The starting design is a nanobody that rests its three CDR loops against helices and a strand of its target, an ABM domain-containing protein from Pseudoalteromonas.

Target sequence: MSTNYVEIATFKLANGVTEADFLEQNEHFMAYIKAQPGLLYRSVSKHADSGVYTDLVYWNTLDDAKRVQAAFEHEPVCQQFAALIDKDSLSLALTEVVAQTPCSE

Starting nanobody, numbered sequentially along the chain: QVQLQESGGGLVQAGGSLRLSCAASGNTFFINFSGWYRQAPGKEREFVAGIEDRRTSYADSVKGRFTISRDNAKNTVYLQMNSLKPEDTAVYYCAAKLVYEEYPYWGQGTQVTVSS

Co-folded model of the target and the binder:
Amino acid sequence: MSTNYVEIATFKLANGVTEADFLEQNEHFMAYIKAQPGLLYRSVSKHADSGVYTDLVYWNTLDDAKRVQAAFEHEPVCQQFAALIDKDSLSLALTEVVAQTPCSE
Amino acid sequence: QVQLQESGGGLVQAGGSLRLSCAASGNTFFINFSGWYRQAPGKEREFVAGIEDRRTSYADSVKGRFTISRDNAKNTVYLQMNSLKPEDTAVYYCAAKLVYEEYPYWGQGTQVTVSS
């Protein structure tokens, strides 16, 4: 079965990292992730009051998500993006999509 | 890939304390579970303590005596073991799970022996 998955990350920026710095690096990461097989959708949003960011990534299959996870070990663009995140604040989850808006119906 | 290296095991008298360390290397950004398991001779490996999404959990047999903690700057997870009992004698294994993977990575284990 082609179960879709959503990666949910919440985080604050690392000490000394501005939103402008983050958004600039995010553009590089966005270009990378858009080229990856199985990407369906990605958005990054911010809670205005807390400065907590939410990064949502929808993947076609679990293996697609795992391939990009593995890329963080060696891909500079992934490592540069990860370096901007305060790891102590990071929460990561991967959940199965059980309902979503249909593309063609 | 994640590699895990335990340290801090040894021989200690009942009532004593030990602190175990587990250093992680490799793709540590995506670790969302870190924990300790133990295996006594002739027994199955059992859960001791874990951190998942910044929440800690403990086996009933160690609650109040053991504390798990994490230092992200060092990519290291600790198990502080106080008020040790002979029944805590086991090989202690560090485990870490990447958020997208089904199975955890395991360290090689460190022996803890508690004598009366």

In CDR1, Phe29 and Phe30 cover a largely hydrophobic target patch that includes Phe72, Leu90 and Leu92. Asp53 in CDR2 hydrogen-bonds to target Ser91, while Val99 and Tyr100 in CDR3 lie against target Leu92 and Leu94, respectively. All structures and binding outcomes here are computational predictions, and none has been measured. Each trial edits the template, meaning the best design so far.

What happens when the first trial changes tyrosine 100 to serine in CDR3?

Result: The design ranks higher and becomes the template. Tyrosine hydrogen-bonds to target Glu7 and Gln69 and touches Ala65, Lys66 and Leu94, whereas serine keeps only Lys66. Lost contacts do not explain a gain, but the ring may be an awkward fit here.

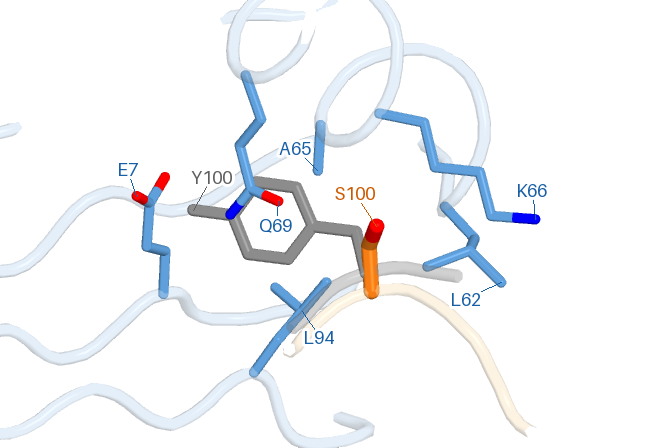
Tyrosine 100 to serine near target Glu7, Lys66 and Gln69, with the old side chain gray, the new one orange and target residues blue. Only one of the repeated predictions is pictured each time, with dashes for its possible hydrogen bonds; a bond that most other predictions lack is treated as absent in the text.

How does changing aspartate 53 to serine in CDR2 fare?

Result: The ranking is about the same, and the template stays. Serine still touches target Ser91 but loses aspartate's hydrogen bonds to that residue and the Leu92 backbone, so those bonds appear dispensable.

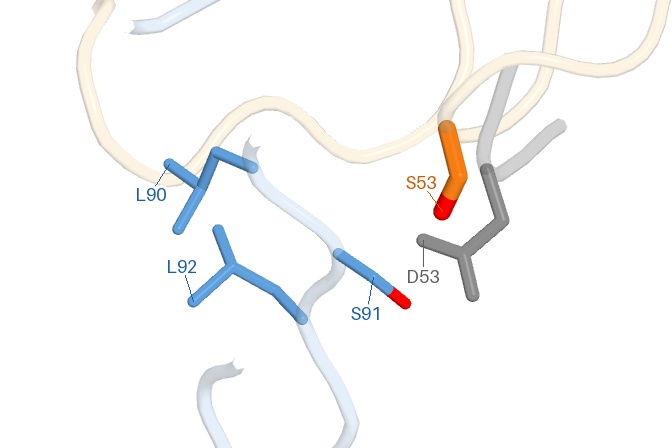
Aspartate 53 to serine beside target Leu90, Ser91 and Leu92.

What if asparagine 32 to methionine in CDR1 is paired with serine 100 to histidine?

Result: The pair is computed to be unfavorable and is dropped. Asn32 grazes target Leu92, while methionine finds no stable partner. Histidine keeps target Lys66 and adds a hydrogen bond to Gln69, but binder Asp53 loses some contact with target Ser91. Neither edit can be blamed alone.

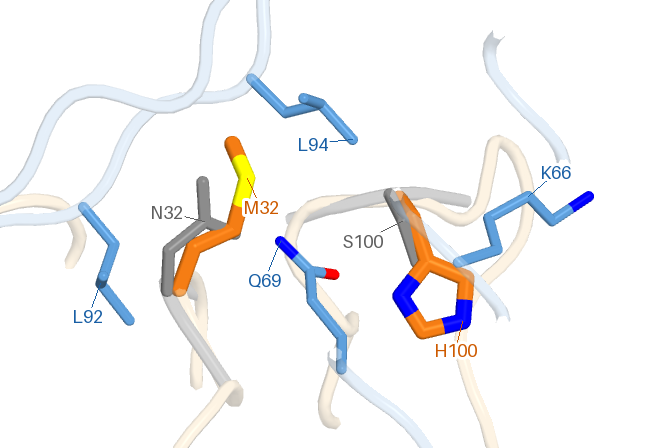
Asparagine 32 to methionine and serine 100 to histidine, with target Lys66, Gln69 and Leu92.

What follows from changing phenylalanine 30 to asparagine?

Result: This variant ranks lower. Asparagine stays against target Gln69 and hydrogen-bonds to its backbone, but gives up the ring's contacts with Phe72 and Leu92. A polar bond seems a poor trade for covering those hydrophobic side chains.

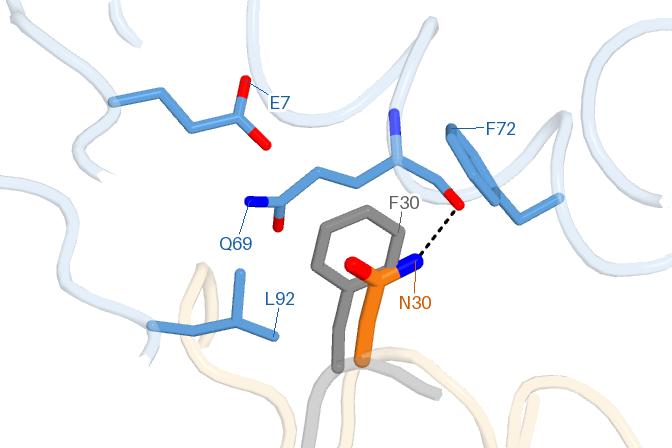
Phenylalanine 30 to asparagine among target Gln69, Phe72 and Leu92.

What is the effect of asparagine 27 to aspartate in CDR1?

Result: The ranking hardly moves, so Asn27 stays. Aspartate, which lacks asparagine's side-chain donor, loses the hydrogen bond to the target Gln69 backbone and rests against Glu73 instead. That bond apparently matters little.

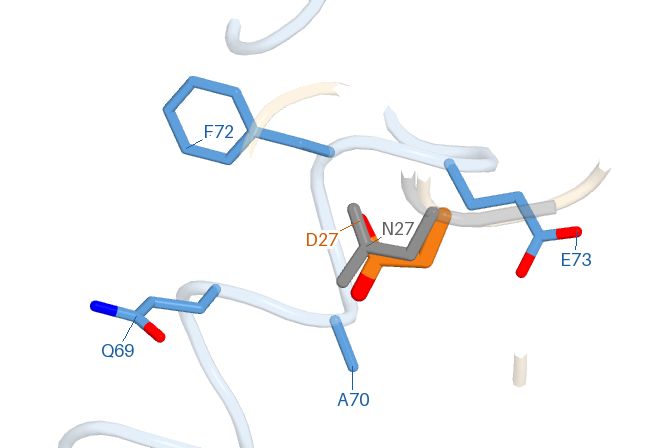
Asparagine 27 to aspartate near target Gln69 and Glu73.

And phenylalanine 29 to glutamate?

Result: The edit is computed to be unfavorable. Phenylalanine nestles among target Phe72, Ala82, Lys87 and Leu90, while glutamate loses Phe72 and only brushes the others. A charged group probably suits this mostly nonpolar pocket poorly, even with a lysine nearby.

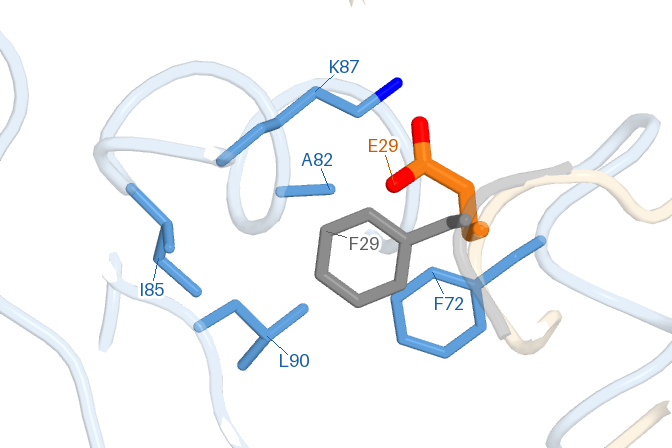
Phenylalanine 29 to glutamate among target Phe72, Ala82, Lys87 and Leu90.

How does the same pocket respond to phenylalanine 29 to tryptophan?

Result: The two rank about equally, and Phe29 remains. Tryptophan keeps the ring's target partners and adds Ile85, while binder Asn27 loses its hydrogen bond. The pocket seems to accept either aromatic without rewarding extra size.

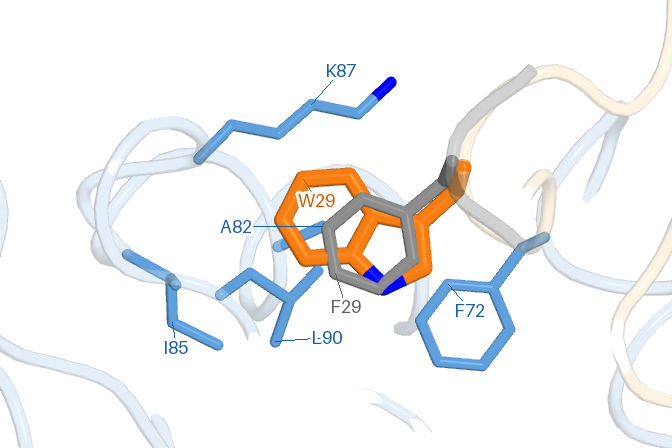
Phenylalanine 29 to tryptophan among target Phe72, Ala82, Ile85 and Leu90.

What comes of combining asparagine 27 to glutamine with phenylalanine 30 to tryptophan?

Result: The combination is computed to be favorable, and both edits enter the template. Gln27 trades the bond to the target Gln69 backbone for contact with Ala70. Trp30 keeps target Gln69, Phe72 and Leu92, reaches Glu7 and hydrogen-bonds to the Gln69 backbone, while binder Phe29 gains target Ile85. Tryptophan offers both a broad ring and a donor, though this trial cannot divide the credit.

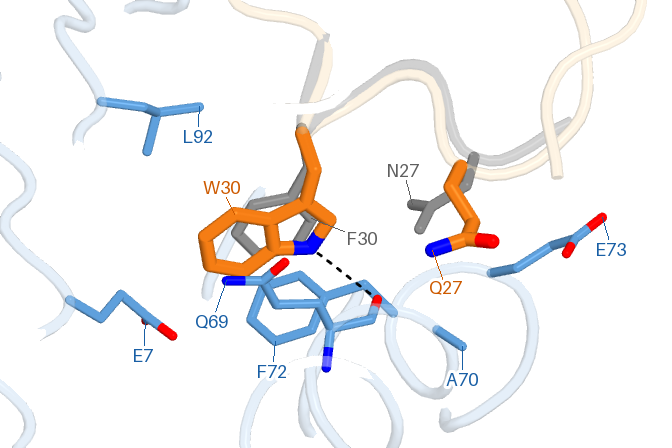
Asparagine 27 to glutamine and phenylalanine 30 to tryptophan, with target Glu7, Gln69, Ala70, Phe72 and Leu92.

What about isoleucine 31 to arginine in CDR1, together with valine 99 to isoleucine in CDR3?

Result: The design ranks far lower and cannot be placed reliably on the target. In the template, Ile31 skims target Leu92, and Val99 lies along Leu92, Ala93 and Leu94. Added charge or bulk could disturb this nonpolar stretch, but there are no dependable new contacts to tell us.

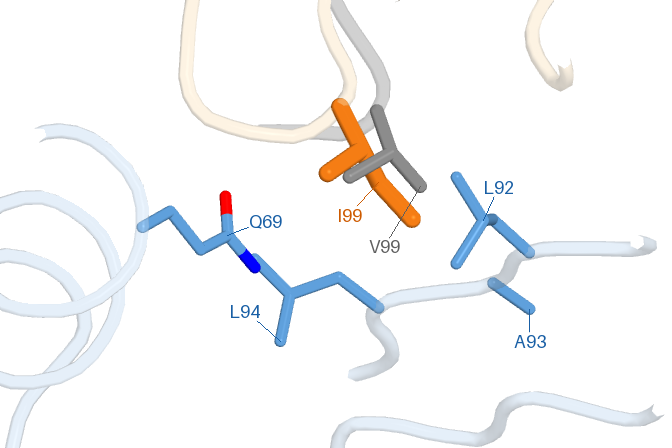
Valine 99 to isoleucine near target Leu92, Ala93 and Leu94, with the variant laid onto the earlier design's pose.

Where does tryptophan 30 to tyrosine leave the design?

Result: It ranks lower. Tyrosine retains target Gln69, Phe72 and Leu92 and hydrogen-bonds to Glu7, but the Gln69 backbone bond disappears, as does binder Phe29's contact with target Ile85. The larger ring probably fits this site more fully.

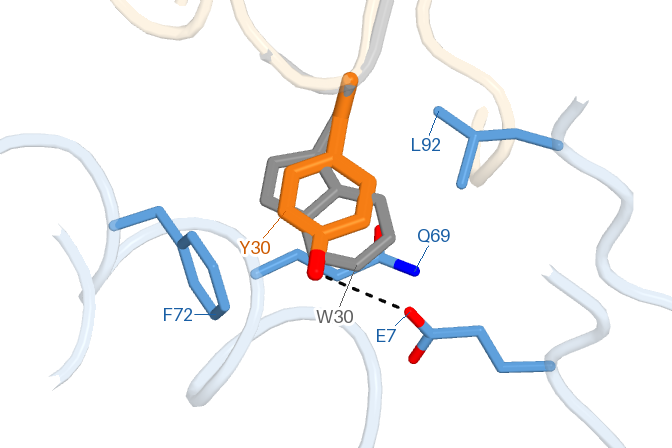
Tryptophan 30 to tyrosine among target Glu7, Gln69, Phe72 and Leu92.

And if the edit is tryptophan 30 to leucine?

Result: This is computed to be strongly unfavorable, and no trustworthy binding arrangement emerges. Leucine has neither the flat ring that covers target Phe72 and Leu92 nor the donor for the Gln69 backbone. Hydrophobicity alone appears insufficient.

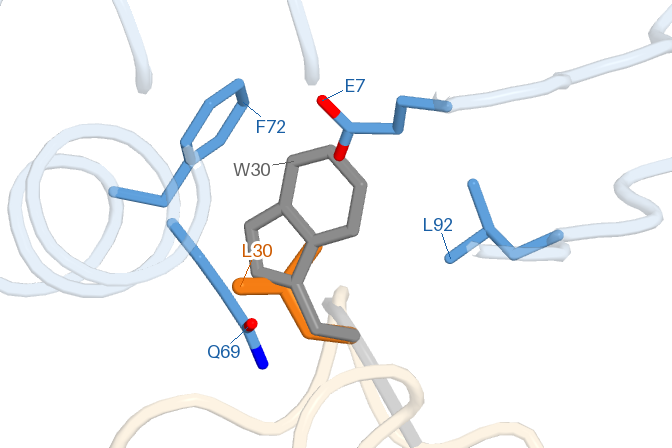
Tryptophan 30 to leucine with target Gln69, Phe72 and Leu92.

What does valine 99 to tyrosine do?

Result: The variant ranks much lower. Tyrosine keeps valine's contacts with target Leu92, Ala93 and Leu94 and adds a hydrogen bond to Glu7. However, binder Trp30 loses target Glu7 and binder Phe29 loses target Ile85, suggesting that the added ring unsettles CDR1.

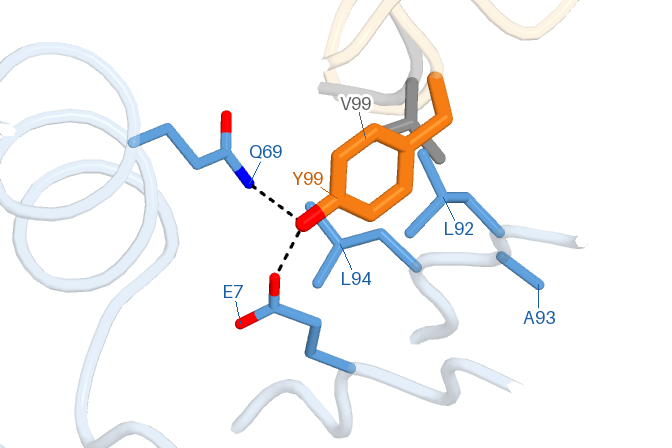
Valine 99 to tyrosine near target Glu7, Leu92, Ala93 and Leu94.

How is aspartate 53 to histidine received?

Result: There is no clear change in rank, so the template stands. Histidine exchanges the hydrogen bond to target Ser91 for one to the Leu90 backbone, while touching Ser89 and Ser91. This site appears to tolerate several polar arrangements.

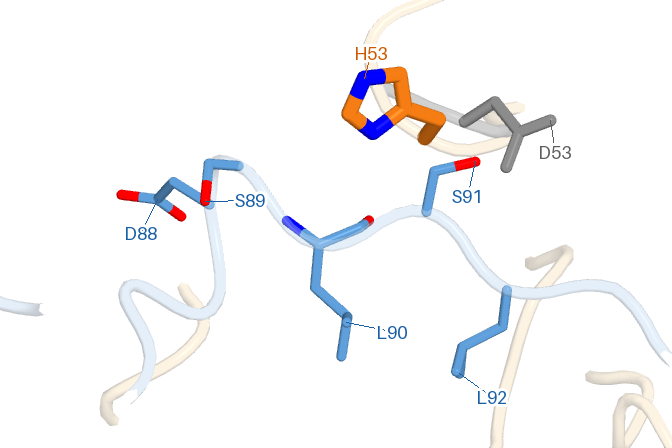
Aspartate 53 to histidine beside target Ser89, Leu90 and Ser91.

What happens when valine 99 to isoleucine accompanies serine 100 to aspartate?

Result: Together they are computed to be strongly unfavorable. Isoleucine meets the same target residues as valine, and aspartate adds target Leu94 to serine's Lys66. Elsewhere, binder Phe29 and Arg54 lose target Lys87 and Ser89, respectively. These shifts do not readily explain so large a drop or single out either edit.

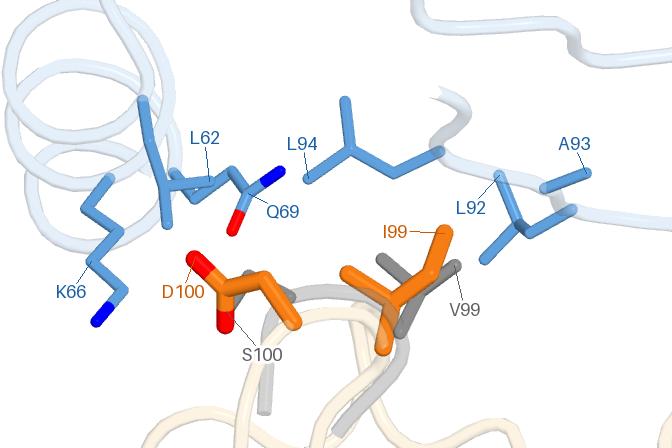
Valine 99 to isoleucine and serine 100 to aspartate, with target Lys66, Leu92 and Leu94.

How does aspartate 53 to asparagine compare?

Result: It ranks higher and joins the template. Asparagine still touches target Ser91, but its hydrogen bond goes to the Leu92 backbone instead, and binder Asn32 now bonds to that backbone too. A neutral amide, able to both donate and accept, may suit the strand's exposed edge.

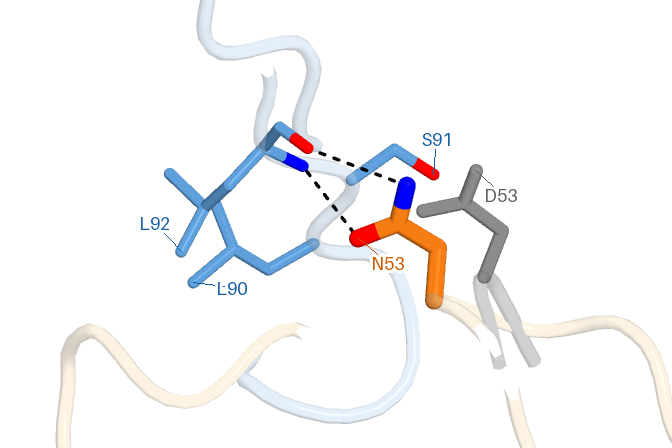
Aspartate 53 to asparagine beside target Ser91 and Leu92.

What, then, of asparagine 32 to tyrosine?

Result: The ranking is essentially unchanged, and Asn32 is kept. Tyrosine forfeits the hydrogen bond to the target Leu92 backbone and makes only glancing contact. That bond is therefore unlikely to be the main reason for the previous gain.

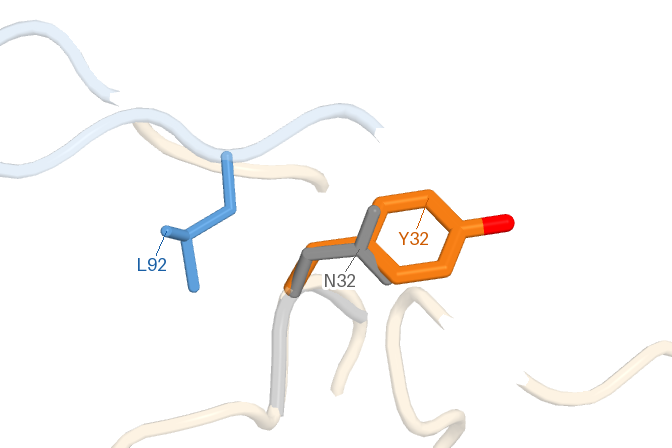
Asparagine 32 to tyrosine beside target Leu92.

What do asparagine 53 to glutamine and valine 99 to alanine do together?

Result: They rank far lower. The longer glutamine moves its backbone bond from target Leu92 to Ser89, and the smaller alanine loses target Leu94. Binder Arg54 and Arg70 form salt bridges with target Asp86 and Asp88, respectively, but binder Trp30 loses target Glu7. The nanobody seems to shift, and either edit could be responsible.

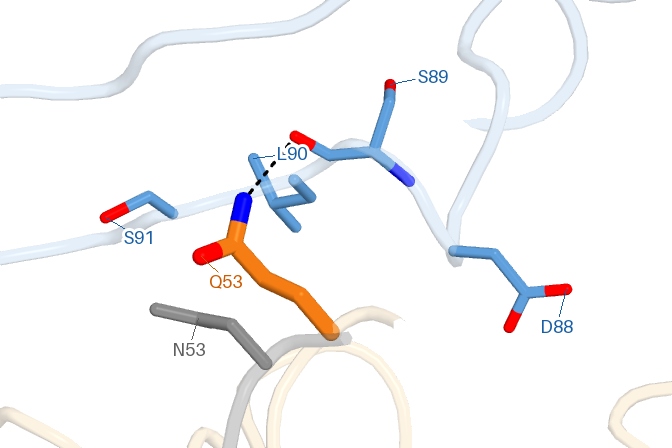
Asparagine 53 to glutamine near target Ser89, Leu90 and Ser91, with the old binder laid onto the new pose.

What is the outcome of serine 100 to tryptophan?

Result: The edit is computed to be highly unfavorable. Tryptophan adds target Gln69 to serine's contact with Lys66, while binder Gln27 loses target Ala70. As with the original tyrosine, a bulky ring here may keep the nanobody from seating well.

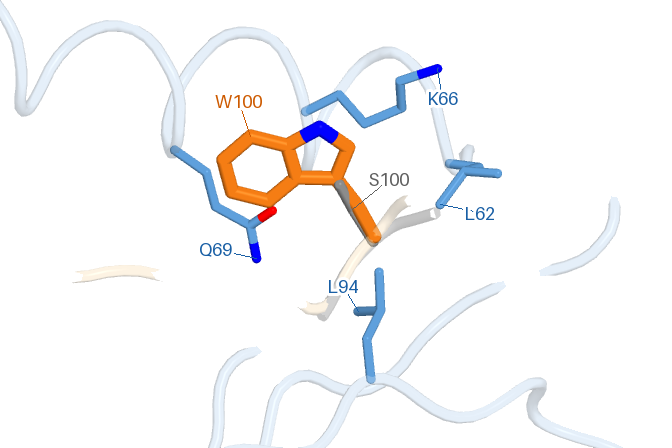
Serine 100 to tryptophan near target Lys66 and Gln69.

What does glycine 26 to leucine bring to CDR1?

Result: It ranks level with the template and is not adopted. Leucine rests against target Glu73, which glycine scarcely reaches, but a nonpolar side chain probably gains little against this charged neighbor.

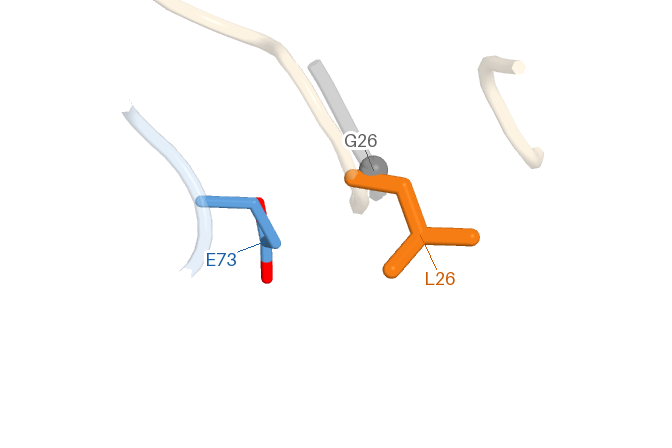
Glycine 26 to leucine beside target Glu73.

The best design overall carries tyrosine 100 to serine, asparagine 27 to glutamine, phenylalanine 30 to tryptophan and aspartate 53 to asparagine. It ranks far higher than the start, and its interface is predicted with confidence.

Final sequence: QVQLQESGGGLVQAGGSLRLSCAASGQTFWINFSGWYRQAPGKEREFVAGIENRRTSYADSVKGRFTISRDNAKNTVYLQMNSLKPEDTAVYYCAAKLVSEEYPYWGQGTQVTVSS

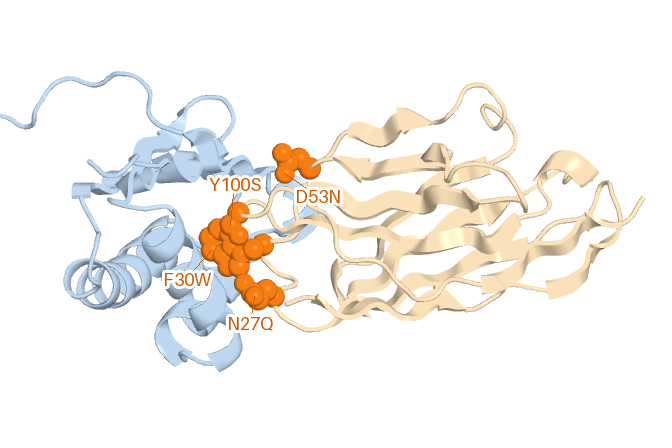
The final complex, with the target pale blue, the binder pale orange and side chains that differ from the start as orange spheres.

For this target, the predictions favor aromatic side chains at binder positions 29 and 30. Phenylalanine or tryptophan at 29 fills the pocket around target Phe72, Ala82 and Leu90, and tryptophan at 30 covers target Phe72 and Leu92 while bonding to the Gln69 backbone. Along the target strand from Ser91 to Leu94, they favor asparagine at binder position 53 and valine at 99, although isoleucine and alanine at 99 appear only in paired edits. Beside target Lys66, a small serine is preferred at binder position 100. Binder positions 26, 27 and 32 seem more forgiving. The predictions argue against glutamate at 29, nonaromatic residues at 30 and bulky rings at 99 or 100, even when those rings make more contacts.